Residue replacements in a nanobody against a DUF465 domain-containing protein

The target was a DUF465 domain-containing protein from Sphingomonadales.

Target sequence: MSHTPHELVDLFPLATQKIHDLKQSDTHFATLADRYHMLNRHIHRIDTGIEAASDDRTEALKKERLSLLDAVSAALDHAPPSAS

Starting nanobody (VHH), numbered sequentially along the chain: QVQLQESGGGLVQPGGSLRLSCAASGYTGKELAANWVRQAPGEGREWVSGISKSGRTTYYADSVKGRFTIARDNVKNTLYLLMDSLKSDDTAVYYCARLFYDSSTLDPHLYWGQGTQVTVSS

Structure prediction before any mutation:
């Protein structure tokens, strides 16, 4: 796939530098961002028909993605502003 | 489906002030972040200001820092941009771009308004 929708840079365009800086300086944040990316790509494979999943499983995966997105958003709120 | 309506643009002299508003309707989920973006004639889009879900973190482009203030009214579901000390370089169409998690599709989406014109001239 050339582009997966709903990536963090698509959702937080003014925080791109802060996300990159936090991924380098905060291992917990890096783990959250990596988990979001992998789950989002998984959901995209289901949405595009590359991988089969029931409606119930798709809903569960999307709810987990929301939980990760909430955690990423909270981490961005609590981190100091990026230099730039 | 989310719809965003911007207002508050107009013609103003240098040094003047404006307040832009962006009201949201038709959403069924949470707002996660919100932004103002502008586009001057013949230019690409320039990100101006952003505010996080909680409102604790605000972002400003260097070109507007100290002059513009982003704010959000959660009761009215309205995003604001308070613009002070306006300059001719601030002339642009201003768009709001607001991130919602849609409870019906369970997908996050960044929605865009139609824009409001701000013109700063003597």

All structures and binding effects described here were predicted by computation, not measured.

Round 1 made the replacement H109E in the binder's CDR3, and predicted binding improved. The histidine had only grazed target H6, whereas glutamate hydrogen-bonded to it, probably because a carboxylate is a good acceptor for an imidazole NH. Although binder N35 lost its packing against target L14, this variant became the working design.

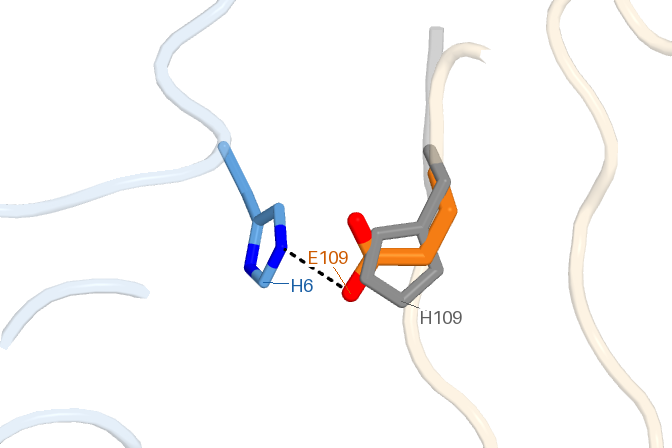
H109E beside target H6, with the old side chain in gray, the new one in orange and the target in blue. Dashes in these pictures mark polar contacts in a single prediction; only those that persist from model to model count as bonds in the text.

In round 2, P108L in CDR3 was predicted to diminish binding and was dropped. Leucine kept proline's backbone hydrogen bond to target H6 and its packing against target H6, L11 and L69. However, binder D107 and E109 lost contacts with H6, and binder L106 lost its backbone bond to target R65, suggesting that the larger residue disturbed the surrounding loop.

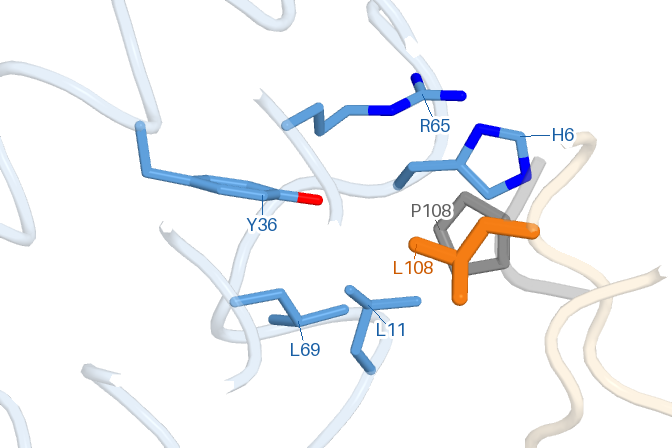
P108L among target H6, L11, R65 and L69.

Round 3 tested Y101P in CDR3, which greatly reduced predicted binding and was discarded. Proline still lay against target L66 but lacked tyrosine's hydrogen bond to the backbone of target K62. The bonds from binder T57 to target D77 and from binder L106 to target R65 also disappeared. Proline's short reach and constrained backbone may both have contributed.

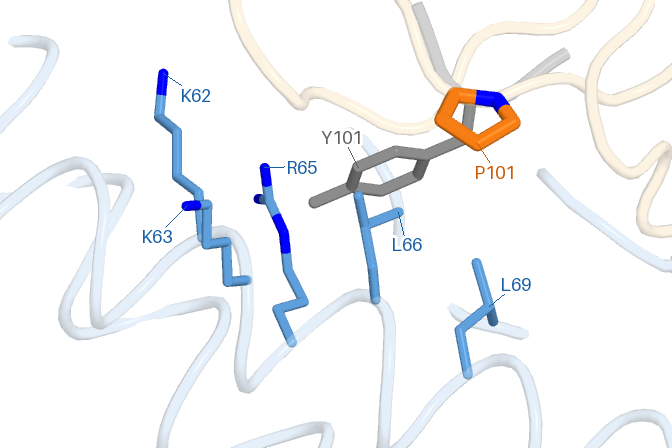
Y101P near target K62, R65 and L66.

Round 4 combined R56G/T105S/D107H/P108Y across CDR2 and CDR3. Predicted binding was essentially unchanged, and the set was not adopted. Glycine gave up arginine's contacts with target D77 and H78, and serine lost the backbone bond to target K62. Histidine traded salt bridges with target K62 and R65 for broader packing and a hydrogen bond to target Y36, while tyrosine rested on target L66 and L69 without proline's hold on H6 and L11. Gains may have offset losses.

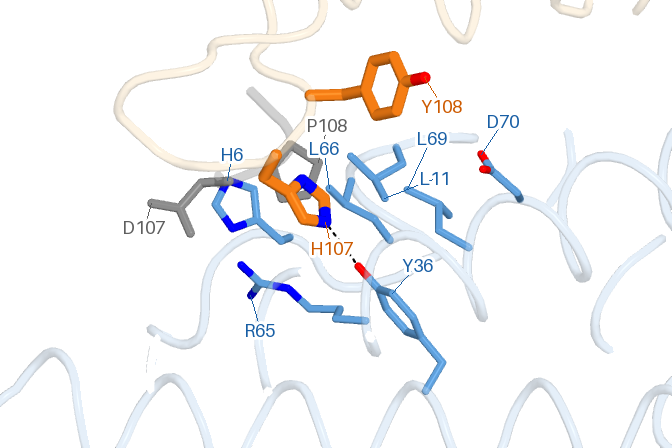
D107H/P108Y with target H6, Y36, R65, L66 and L69.

The round 5 set, G50A/Y101N/T105S/P108Q, was expected to hurt and was set aside. In CDR2, alanine packed against target L14, which glycine had scarcely reached. Asparagine hydrogen-bonded to target D70, but binder positions 101 and 105 no longer bonded to target K62. Glutamine moved its packing from target H6 and L11 toward L66, and binder E109 lost its bond to H6. No single replacement could be blamed.

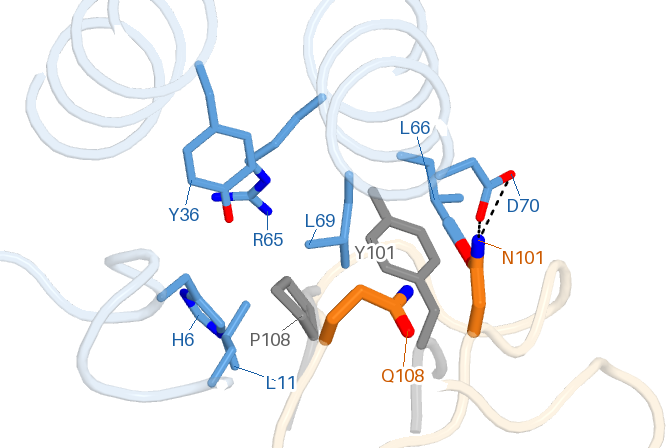
Y101N/P108Q with target H6, L66, L69 and D70.

For T105P in round 6, the predicted effect was strongly negative, so threonine stayed. This CDR3 position lost its backbone hydrogen bond to target K62, made no lasting contact in its place, and the binder shifted on the target. Proline lacks an amide hydrogen and restricts the backbone, so it plausibly reshaped the loop.

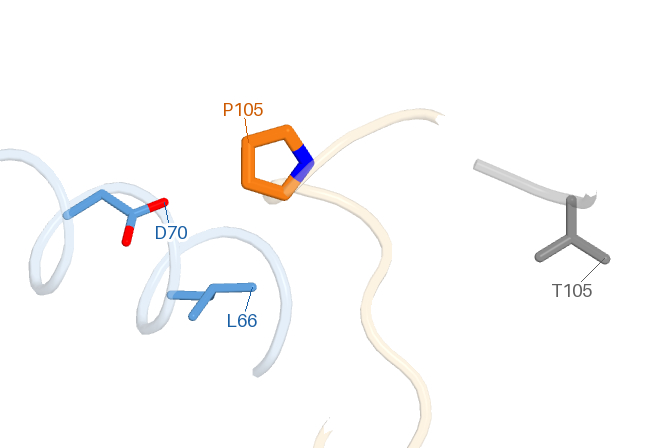
T105P near target L66 and D70, with the old binder laid onto the new pose.

Round 7 introduced P108F, which was predicted to be harmful and was not kept. The ring packed against target L66 and L69 but gave up proline's contacts with target H6 and L11. Binder L106 lost its bond to target R65, as it had with leucine, again suggesting that added bulk strained the loop.

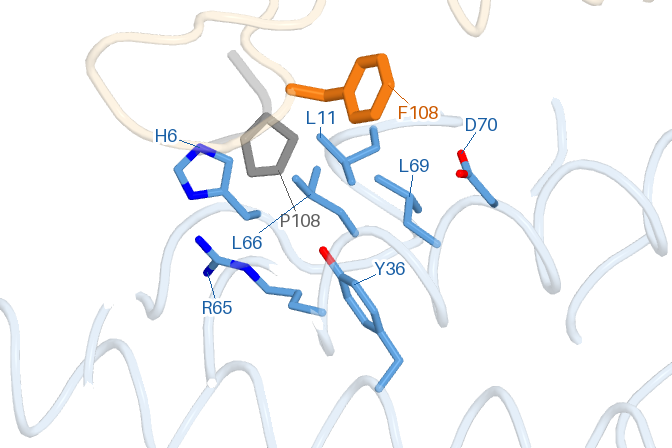
P108F among target H6, L11, L66 and L69.

With N35S in CDR1, round 8 reduced predicted binding, and asparagine was retained. Both side chains made only marginal contact with target L14, so the contacts did not explain the result.

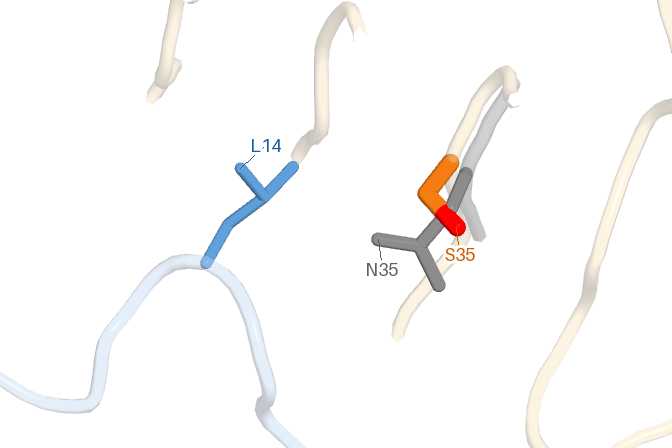
N35S beside target L14.

In round 9, the CDR2 replacement S52N was expected to hurt and was rejected. Serine's hydrogen bond to target D77 vanished, as did that of binder S54. The binder settled into a different pose, gaining some packing elsewhere but losing that of A33 against target F12 and of framework W47 against target P13. A short hydroxyl side chain apparently suited this carboxylate better than a longer amide.

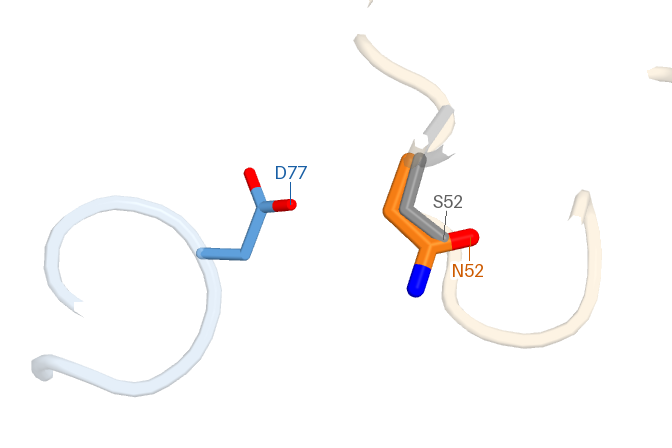
S52N beside target D77, with the old binder laid onto the new pose.

Round 10 tried E109P, which was predicted to diminish binding and was dropped. Proline could not reproduce glutamate's hydrogen bond to target H6, and neighboring binder P108 lost its backbone bond to the same histidine. A new backbone bond from binder S54 to target D77 evidently did not compensate.

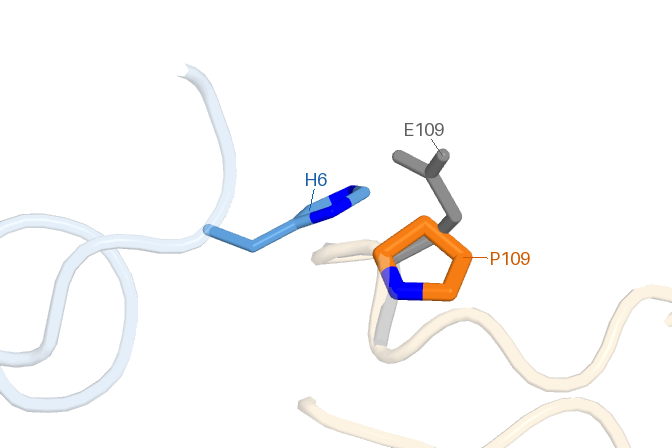
E109P beside target H6.

E109S, in round 11, had a negative predicted effect, leaving glutamate in place. Serine only brushed target H6 and L11, and was probably too short to make the hydrogen bond. Histidine, proline and serine all lacked this bond and all fared worse than glutamate, which supported its importance.

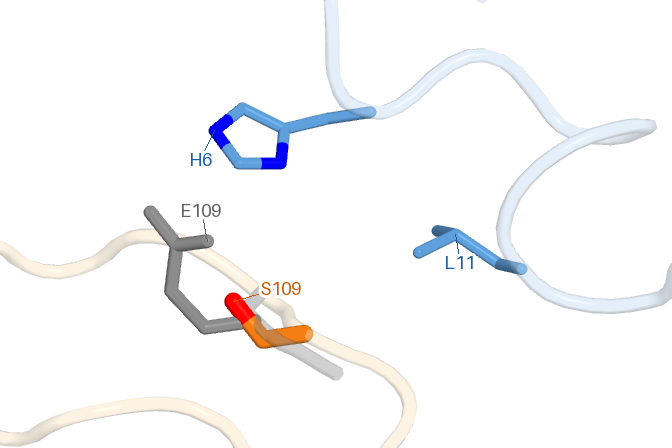
E109S near target H6 and L11.

Round 12 tested Y101R, which was predicted to be harmless but was not adopted. Arginine kept the packing against target L66 and exchanged tyrosine's bond to the target K62 backbone for a salt bridge with target D70. Binder L106 also gained contact with L66. The position seemed to accept a long side chain that could cover the leucine and still reach a polar partner.

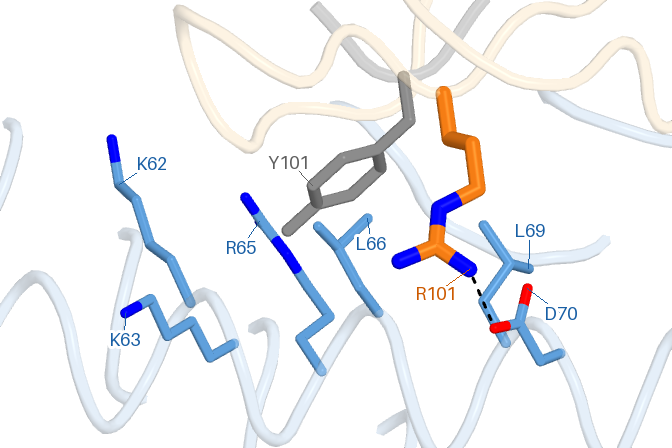
Y101R near target K62, L66 and D70.

In round 13, P108N sharply reduced predicted binding and was discarded. Asparagine retained the backbone bond to target H6 and contact with target L69, but no longer packed against H6 or L11. Binder L106 lost its bond to target R65, and binder D107 its packing against H6. A polar amide somewhat larger than proline probably fitted this partly hydrophobic site poorly.

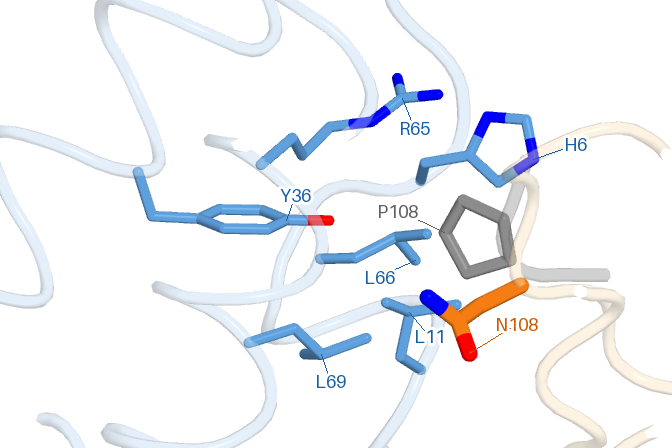
P108N among target H6, L11, R65 and L69.

Round 14 placed R56Y in CDR2, leaving predicted binding about the same and the working design unaltered. Tyrosine packed against target D77 as arginine had, but made no hydrogen bond to target H78. That bond therefore appeared to contribute little.

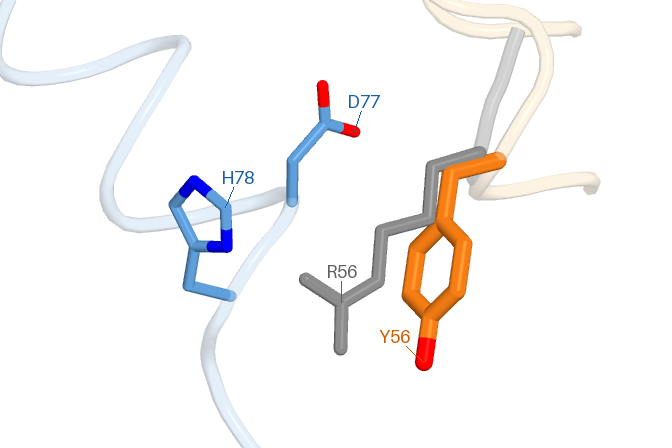
R56Y beside target D77 and H78.

P108R, in round 15, was predicted to be very harmful and was rejected. The binder could not be placed reliably on the target, so no new contacts could be assigned. A long, positively charged side chain may have been hard to accommodate where proline had nestled against target H6, L11 and L69, close to target R65.

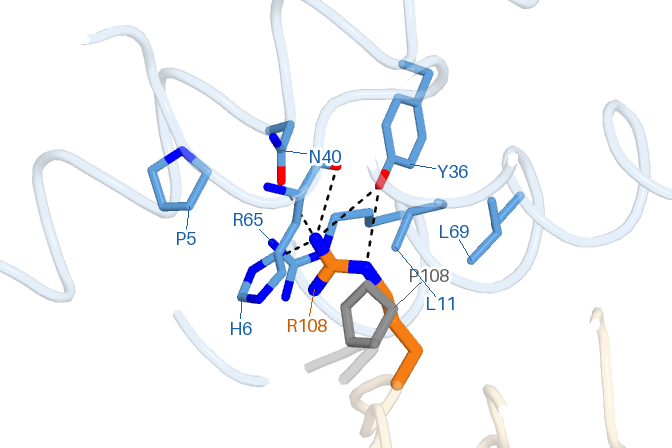
P108R with target H6, L11, Y36, R65 and L69.

Round 16 combined G50Y/K53N/Y59W/P108Y, which was expected to hurt greatly and was not carried forward. In CDR2, Y50 gained packing against target F12 and L14, and W59 kept target L14 while exchanging A15 for K18. Binder N53 lost lysine's salt bridge with target D70. In CDR3, Y108 hydrogen-bonded to D70 but left target H6 and L11. The added aromatic surface may have crowded the interface, although the individual effects could not be separated.

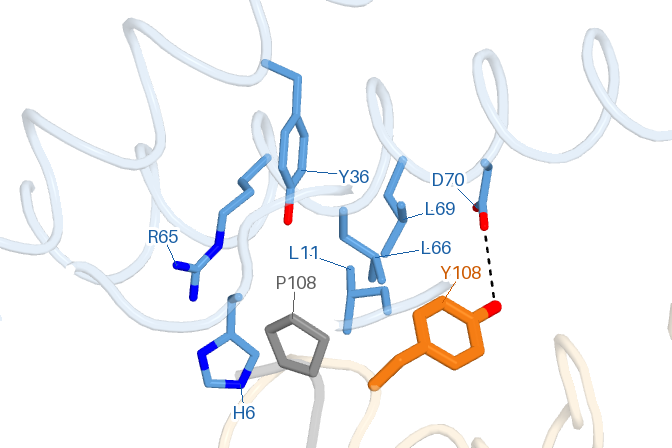
P108Y among target H6, L11, L66, L69 and D70.

In round 17, L110I in CDR3 was predicted to boost binding, and it joined H109E in the working design. Leucine had made no persistent contact, whereas isoleucine lightly touched target D10 and L11. Such faint contacts explained little, though branching nearer the backbone may have steadied the loop or brought nonpolar surface toward L11.

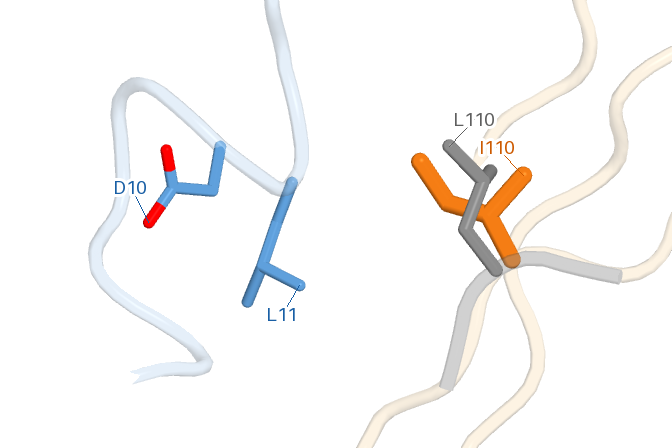
L110I near target D10 and L11.

Round 18 introduced L32Y/A33Q/S103Y/D107N, which improved predicted binding and entered the working design. In CDR1, Y32 kept leucine's contact with target L69, extended over target D70 and S73, and hydrogen-bonded to D70. Binder Q33 packed against target F12 as alanine had. In CDR3, Y103 just reached target L66, where serine had made no stable contact. Binder N107 replaced the salt bridges to target K62 and R65 with a hydrogen bond to R65, and removed a negative charge near target D47. Wider packing and less repulsion were plausible causes, but no replacement was tested alone.

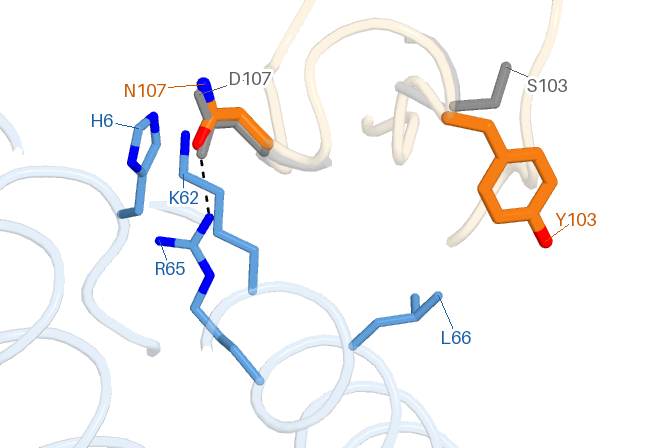
S103Y/D107N with target H6, K62, R65 and L66.

Round 19 tested P108S, and predicted binding was essentially unchanged, so proline stayed. Serine only skimmed target H6, L11 and L69 and lost the backbone bond to H6. Meanwhile, binder R56 gained a salt bridge with target D77, binder T105 a backbone bond to target K62, and binder I110 packing against target P13. A small residue may have allowed compensating adjustments, although the working design had changed since the other replacements at this position.

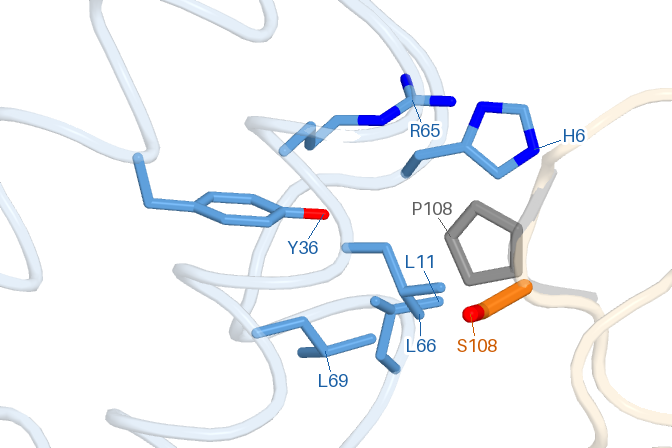
P108S among target H6, L11 and L69.

The best design overall came from round 18 and carried L32Y/A33Q/S103Y/D107N/H109E/L110I. Its predicted binding was greatly improved over the start, and its interface was modelled with confidence.

Final sequence: QVQLQESGGGLVQPGGSLRLSCAASGYTGKEYQANWVRQAPGEGREWVSGISKSGRTTYYADSVKGRFTIARDNVKNTLYLLMDSLKSDDTAVYYCARLFYDYSTLNPEIYWGQGTQVTVSS

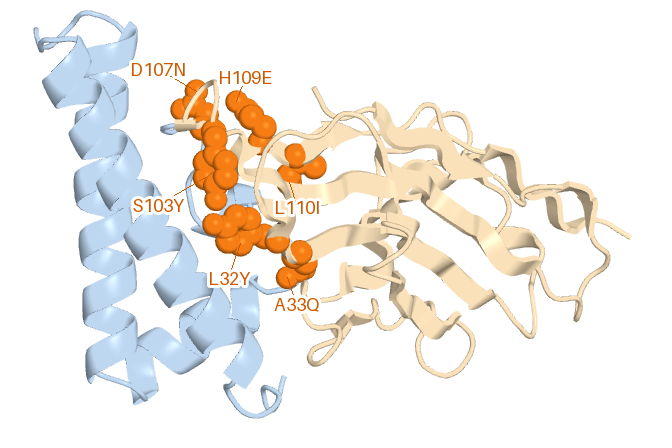
The whole final complex, with the target in pale blue, the binder in pale orange and the side chains that differ from the start as orange spheres.

Overall, the predictions favored a binder that covered the target's nonpolar residues and placed polar partners around them. Binder W47, Y59, L99, Q33 and I110 supplied aromatic or aliphatic surface along target L11 to A15. The small hydroxyl residues S52, S54 and T57 engaged target D77, while binder K30 and Y32 offered target D70 a positive charge and a hydroxyl. In CDR3, the favored residues were a long tyrosine or arginine at 101 over target L66, a compact residue at 108 beside target H6, L11 and L69, and glutamate at 109 reaching H6. Binder L106 and the neutral N107 hydrogen-bonded to target R65, although N107, like Y32, Q33 and Y103, was supported only as part of a set.

Binder position 56 was tolerant. The predictions disfavored proline at binder positions 101, 105 and 109, serine at 35 and 109, and asparagine at 52. They also argued against enlarging position 108, where every larger side chain tested alone reduced predicted binding.